The site on this calponin-homology (CH) domain-containing protein poses a mixed chemical problem: a strand offers backbone groups that need hydrogen-bond partners, while hydrophobic, polar and charged side chains lie close together around it. The binder that must match both is a nanobody. All structures and outcomes here are predicted, and none rests on a binding measurement.

Target sequence: MRTSRAPSDEKTAQLRKDIESHLNVTLQDSLCESLANGVILCQLLNHLRPRSIPFIHVPSPAVPKLNPVKCRKNVDSFLEACQRLGVPEEDLCSPHDILDCDGLGRLHNTVQSLLLRRTMSPKP

Starting nanobody: EVQLAESGGGLVEPGGSLRLSCAASGRTFGLDVMGWGRQAPGKQRELVATITSGGSTDYVDSVKGRFTISRDNAKNTVYLQMNSLKPEDTAVYYCNAGTIDDPDGLLLSWGQGTQVTVSS

In silico complex, binder last:
Amino acid sequence: MRTSRAPSDEKTAQLRKDIESHLNVTLQDSLCESLANGVILCQLLNHLRPRSIPFIHVPSPAVPKLNPVKCRKNVDSFLEACQRLGVPEEDLCSPHDILDCDGLGRLHNTVQSLLLRRTMSPKP
Amino acid sequence: EVQLAESGGGLVEPGGSLRLSCAASGRTFGLDVMGWGRQAPGKQRELVATITSGGSTDYVDSVKGRFTISRDNAKNTVYLQMNSLKPEDTAVYYCNAGTIDDPDGLLLSWGQGTQVTVSS
Repeated sequence: MRTSRAPSDEKTAQLRKDIESHLNVTLQDSLCESLANGVILCQLLNHLRPRSIPFIHVPSPAVPKLNPVKCRKNVDSFLEACQRLGVPEEDLCSPHDILDCDGLGRLHNTVQSLLLRRTMSPKP
Repeated sequence: EVQLAESGGGLVEPGGSLRLSCAASGRTFGLDVMGWGRQAPGKQRELVATITSGGSTDYVDSVKGRFTISRDNAKNTVYLQMNSLKPEDTAVYYCNAGTIDDPDGLLLSWGQGTQVTVSS
């Protein structure tokens, strides 16, 4: 577990800004609560490269919270898609960084790397 | 991979009606559920209506009585008839399709969206 608190505040602020601007959403005050189920991250991936994650686990209307197994599946799909789009291993956060909210600074690095790839020509 | 193509969005006055359509193509086997979600400006995407291959429907409370979902299984097409539209219905409407994953979840693919604007 490695975080830089002062730069982490800037990193989490920038992470929120990047997601909100690309998806035209307003995230909850707790960035973790917005991101931990993986749905918004998968939506970001598909916004940047359509159909990169063909299916996303979402809560049913009757049960508003997604169970942890499905949250992990979404997060794994997001990280695998990041790798396919060329995010290098050194920029790729772990599923734990997202699911347990322990590495939002590392997630910021992943998203920044992803956004740089968005501006380059698509590869495979 | 399934591809979803929405149509029918537009600008309408309050109280008016619109009919959205969405055709699924590609890998369309096993689409147990089709439906619609929407994202209003600055809001997160919400499910609006779903319909199973057997015809069972579900709606979010805010549209019940005003919106009607239907599907044509032979054409893999889902429709949303929207009546009595209100400014708060202004959103990008997204078609979705997929499977019922377990009692508390859906596994969905999403379309690109069609804009519905209800002017005041």

Numbering is sequential along each chain, with no antibody scheme. At the start, Leu106 and Leu108 in the binder's CDR3 loop pair backbone to backbone with the target's Val58 and Ile56, while binder Asp101 and Asp102 form salt bridges with target Lys70. Framework residues Gln39 and Gly42 hydrogen-bond to the target between Leu23 and Thr26. Each candidate is made from the running best and compared with it.

The first candidate combines D104N, L107M and L108E, and ranks far worse. Binder Asp104 had rested against target Val63, and the two leucines had covered the target from Phe55 to Val58. The variant has no reliable pose. A charge beside the target's Val58 is a plausible cost, but the three mutations cannot be separated.

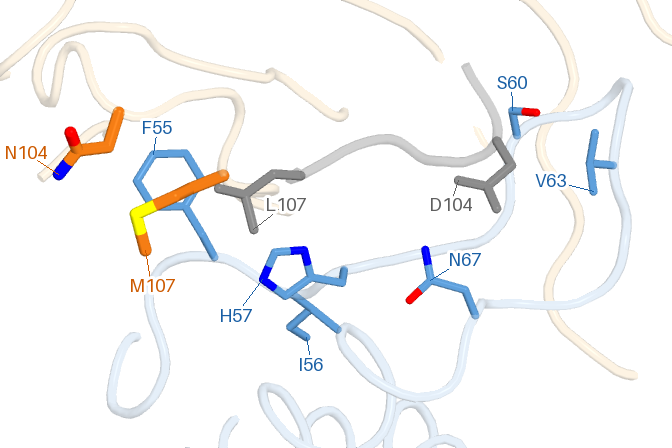
D104N and L107M laid onto the earlier pose, with old side chains gray, new ones orange and target residues, including Phe55, His57 and Val63, blue. Each close-up shows one of several predicted models, with close polar atoms joined by dashes; the description keeps to bonds found in a majority of the models.

G105R gives a much poorer predicted binder. The CDR3 glycine only grazes the target's Val58 and Ser60, yet with arginine the nanobody cannot be placed confidently. The loop may need glycine's small size or its backbone freedom.

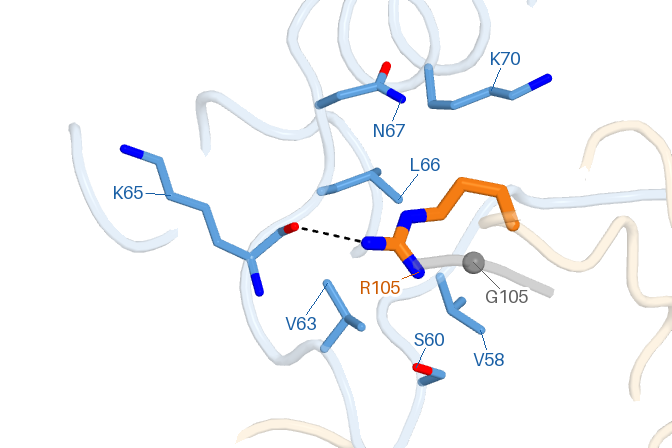
G105R with target Val58, Ser60 and Asn67.

With D101M, the modelled interaction gets far weaker. The aspartate had hydrogen-bonded to target His57 and lain against target Lys70, pairing with its charge. Methionine cannot replace those polar contacts, which probably explains why no dependable pose emerges.

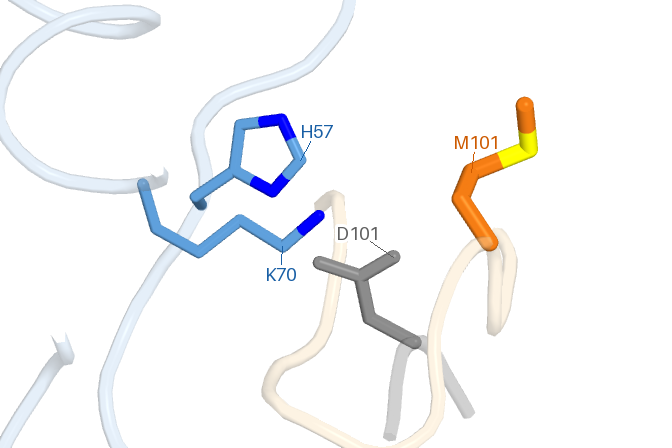
D101M with target His57 and Lys70.

F29S, in CDR1, ranks better and becomes the running best. Neither phenylalanine nor serine makes steady contact with the target. The binder's Glu1 now lies against target Pro54, but the contacts offer no direct explanation for the gain.

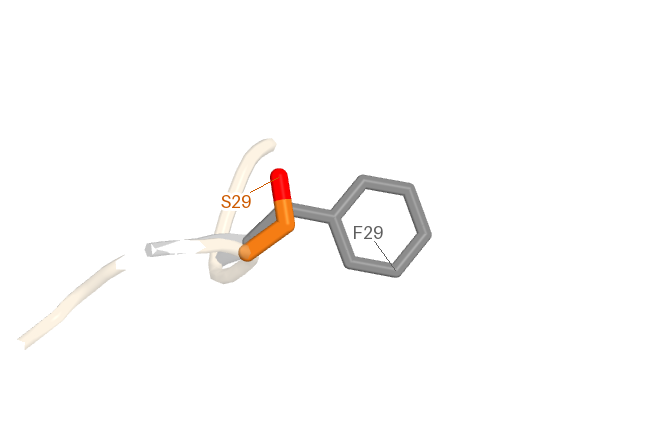
F29S, with no target residue close enough to draw.

Together, D101N, D102Q and L108V are strongly disfavored by the calculation. They neutralize two CDR3 acids near target Lys70, although binder Asp102 only brushes it at this stage, and shorten the side chain on target Val58. Lost charge or lost packing could account for the uncertain pose that results.

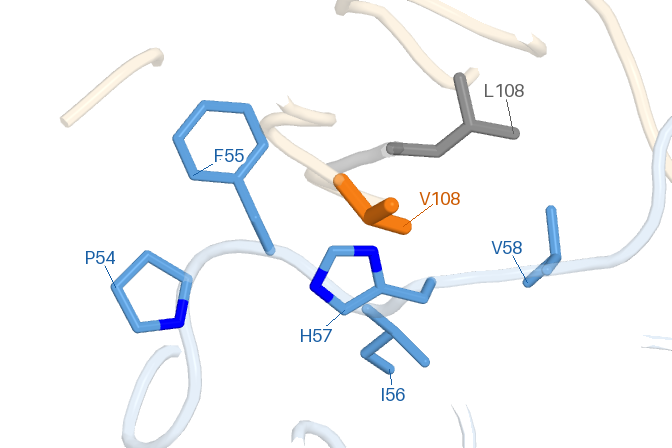
L108V laid onto the earlier pose, with target Ile56 and Val58.

S109T ranks higher and is carried forward with F29S. Like serine, this CDR3 threonine hydrogen-bonds to the backbone of target Pro54 and sits against target Phe55. Binder Asp104 gains a backbone hydrogen bond with target Ser60, while binder Glu1 and Val2 lose their packing. The added methyl may improve the fit or steady an extended backbone while preserving the hydroxyl.

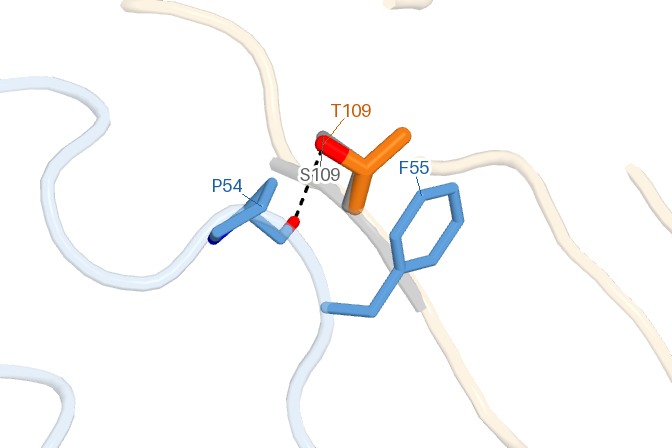
S109T with target Pro54 and Phe55.

The candidate carrying D101N, G105A and L107F ranks much lower. It alters the partner of target His57, the glycine near target Ser60 and the leucine spanning target Phe55 to His57, and no convincing pose remains. Crowding along the strand is possible, as is a penalty for removing the acid.

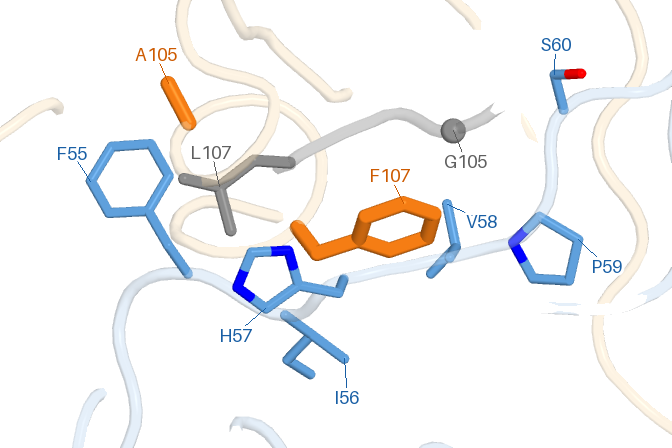
L107F and G105A laid onto the earlier pose, with target Phe55 through Ser60.

D58E, in the binder's CDR2, ranks about the same and is not kept. Aspartate skims target Pro61, and glutamate skims both it and neighboring Ala62. A longer acid seems to matter little at this edge of the interface.

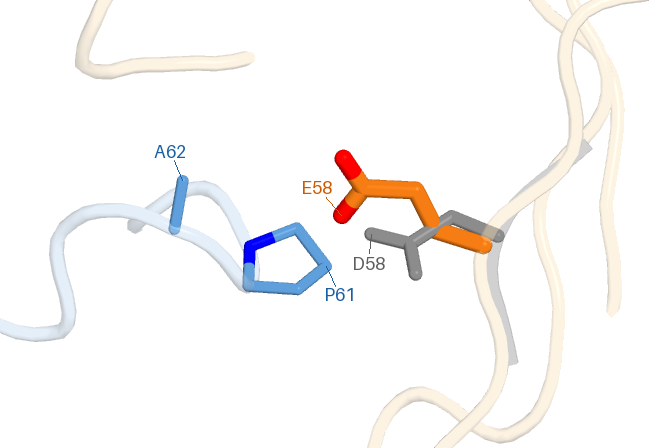
D58E with target Pro61 and Ala62.

L106I makes the modelled interaction far weaker. The leucine had paired its backbone with target Val58 and leaned on target Ser60, whereas the isoleucine variant has no trustworthy placement. Since the two residues are the same size, branching next to the backbone is the likely difficulty.

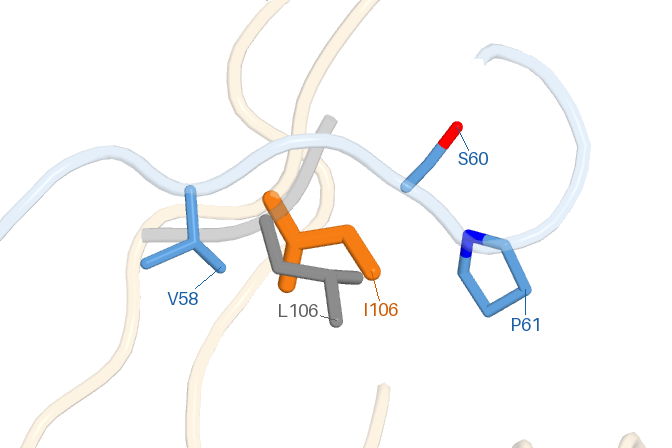
L106I with target Val58, Ser60 and Pro61.

Combining D101S, L107Y and L108W yields a far poorer predicted binder. The acid that met target His57 is gone, both leucines on the target strand become large aromatics, and the pose is unresolved. The rings may obstruct backbone pairing, though losing the acid could be enough.

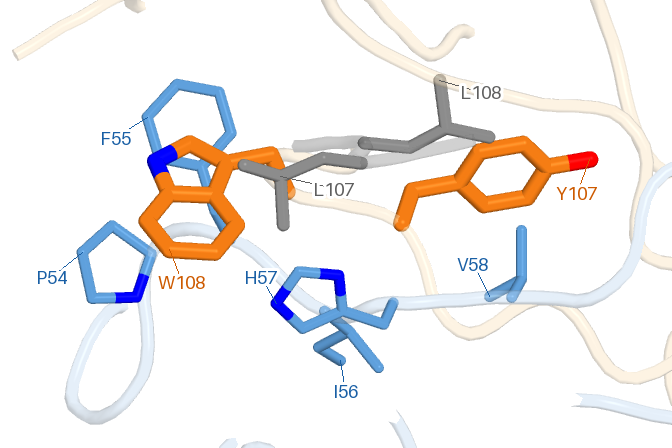
L108W and L107Y laid onto the earlier pose, with target Pro54 through Val58.

D101E, D104I and L106E together rank far worse. The original residues had hydrogen-bonded to the target's His57, Ser60 and Val58, respectively, and no new contacts can be assigned reliably. Binder position 101 keeps its charge but changes reach, 104 loses a charge and 106 gains one, so any of them might unsettle the loop.

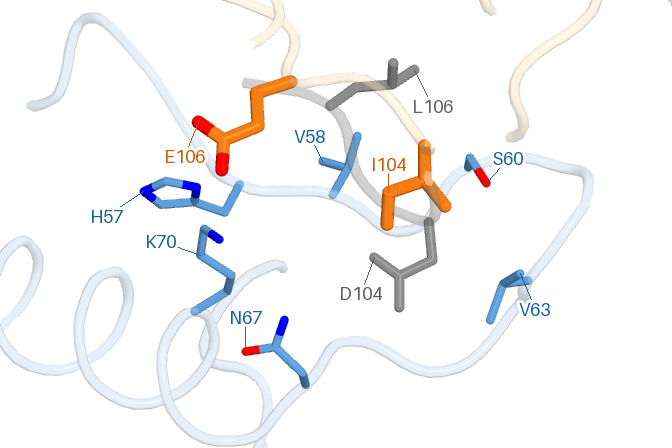
L106E and D104I laid onto the earlier pose, with target Val58, Ser60 and Val63.

P103V ranks lower. The proline lightly touches target Ser60, and valine lightly touches target Val63 instead. Binder Leu47 loses its packing against target Pro61, and binder Asp104 its backbone bond with target Ser60. Proline's ring may help by shaping the CDR3 turn.

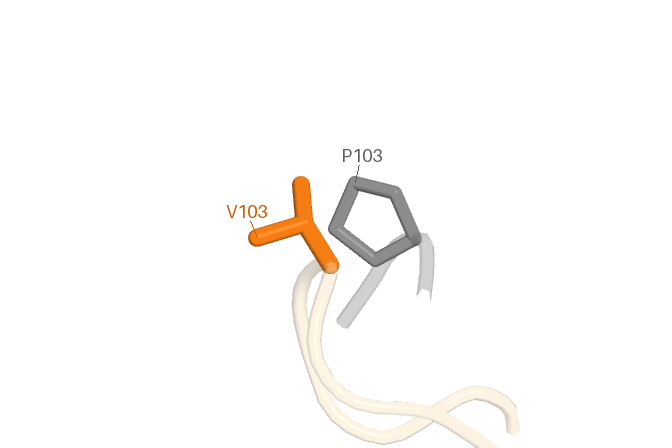
P103V, with no target residue near enough to show.

The calculation strongly disfavors G105L. Glycine's glancing contact with target Val58 and Ser60 gives way to an undetermined pose. A neutral side chain fares as arginine did, which suggests a limit set by space or backbone geometry more than by charge.

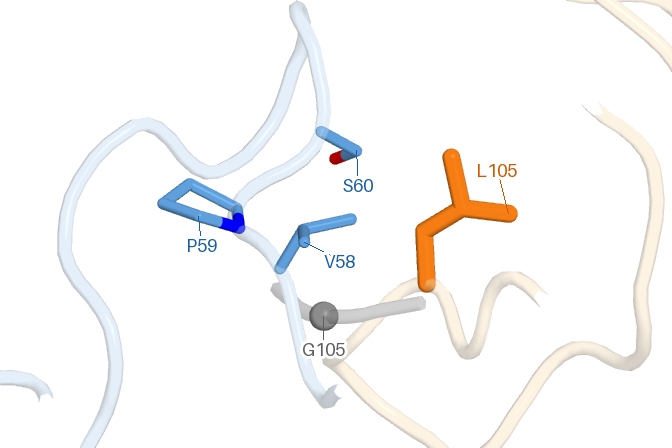
G105L with target Val58, Pro59 and Ser60.

D101F ranks much lower. In the running best, the aspartate hydrogen-bonds to target His57 and rests on target Lys70; with phenylalanine, the complex cannot be modelled confidently. Taken with methionine, this suggests that hydrophobic bulk cannot stand in for the carboxylate.

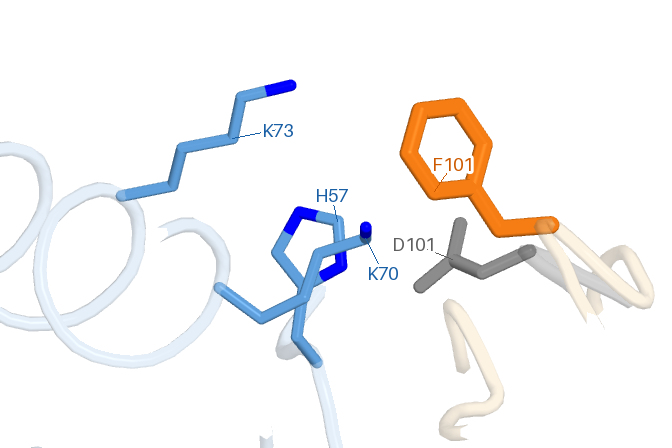
D101F with target His57, Lys70 and Lys73.

The L106T candidate is a much poorer predicted binder. Where leucine had engaged target Val58 and Ser60, threonine leaves no clear pose. It shares isoleucine's branched beta carbon, supporting a shape requirement, though it is also smaller and more polar.

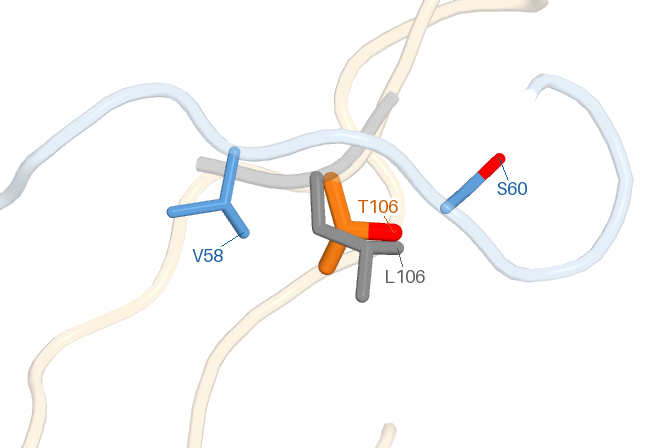
L106T with target Val58 and Ser60.

With T99V, I100P and D102I, the modelled interaction gets stronger, and all three join the running best. Binder positions 99 and 100 have no steady target contact before or after. At 102, the salt bridge to target Lys70 gives way to a hydrogen bond from the isoleucine backbone, and binder Asp104 loses its backbone bond with target Ser60. A better-organized CDR3 could explain the gain, but no single mutation can be credited.

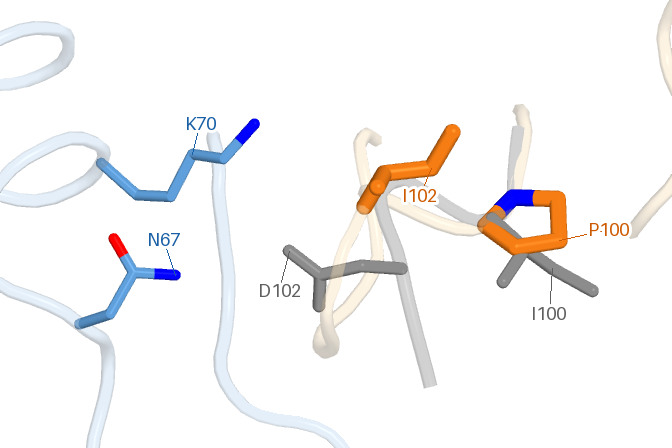
D102I and I100P with target Asn67 and Lys70.

The combination of D58N, I102V and L108M ranks far worse. Each new residue keeps its predecessor's contacts: a light touch on target Pro61, a backbone bond to target Lys70, and pairing and packing along the target strand. Elsewhere, binder Gln44, Val60 and Leu106 gain contacts with target Glu33, Pro61 and Ser60, but binder Gln39 loses its hydrogen bonds to target Leu23 and Asn24, and binder Gly42 its bond to the latter. The framework may have shifted unfavorably, though which mutation is responsible is unclear.

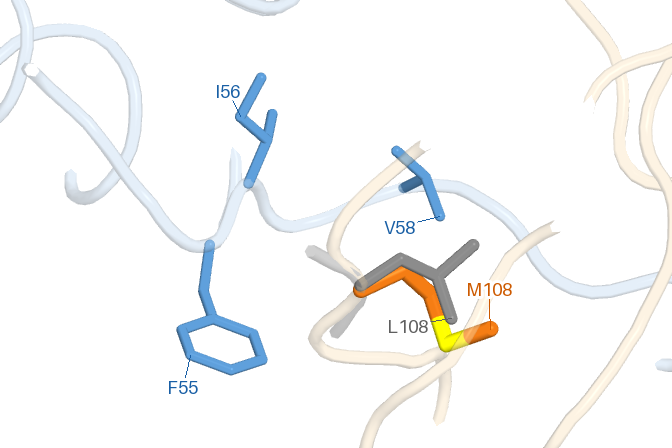
L108M with target Phe55, Ile56 and Val58.

D104L is heavily disfavored by the calculation. The aspartate had lain against target Val63, a seemingly suitable partner for leucine, yet the variant has no credible pose. That contact does not explain the result; aspartate may instead support the turn or favor exposure to water.

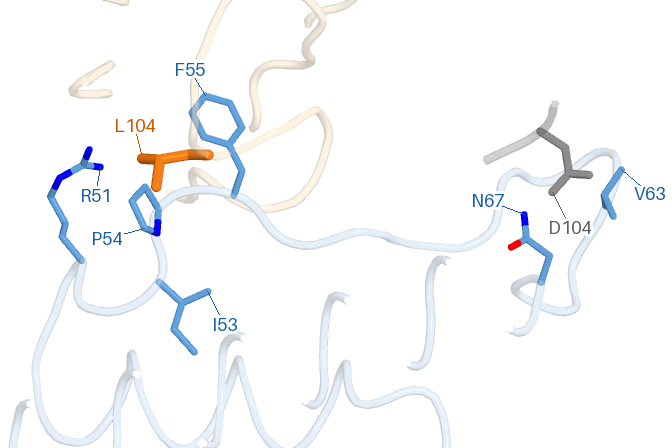
D104L laid onto the earlier pose, with target residues including Phe55, Val63 and Asn67.

The best design overall carries F29S, T99V, I100P, D102I and S109T. It ranks far better than the start, and its interface is predicted with confidence.

Final nanobody: EVQLAESGGGLVEPGGSLRLSCAASGRTSGLDVMGWGRQAPGKQRELVATITSGGSTDYVDSVKGRFTISRDNAKNTVYLQMNSLKPEDTAVYYCNAGVPDIPDGLLLTWGQGTQVTVSS

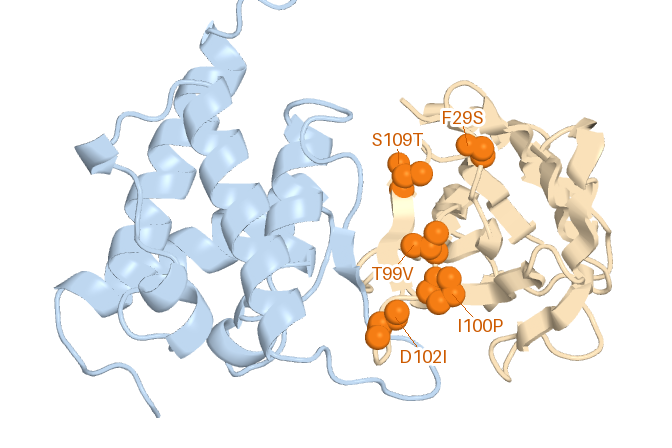
The whole final complex, with the target pale blue, the binder pale orange and side chains that differ from the start as orange spheres.

For this target, the predictions favor a CDR3 that pairs with the strand. Binder Leu106 and Leu108 bond to the backbone of target Val58 and Ile56, while binder Leu107 covers target Phe55 to His57. Leucine is the best-supported choice at all three, although 107 and 108 are changed only in combinations. At binder position 109, threonine is favored over serine beside target Pro54 and Phe55.

Around that core, the predictions favor aspartate at binder position 101, facing target His57 and Lys70, and a turn made of binder Pro103, Asp104 and Gly105. Binder position 102 can do without its acid, at least as isoleucine alongside Val99 and Pro100, and serine is preferred to phenylalanine at 29. Framework Gln39 and Gly42 appear to provide a second anchor on target Leu23, Asn24 and Thr26, with binder Val2 and Gln44 also reaching target Arg51 and Ile40. The calculations argue against hydrophobic replacements for binder Asp101 or Asp104, bulky side chains at 105, and beta-branched residues at 106.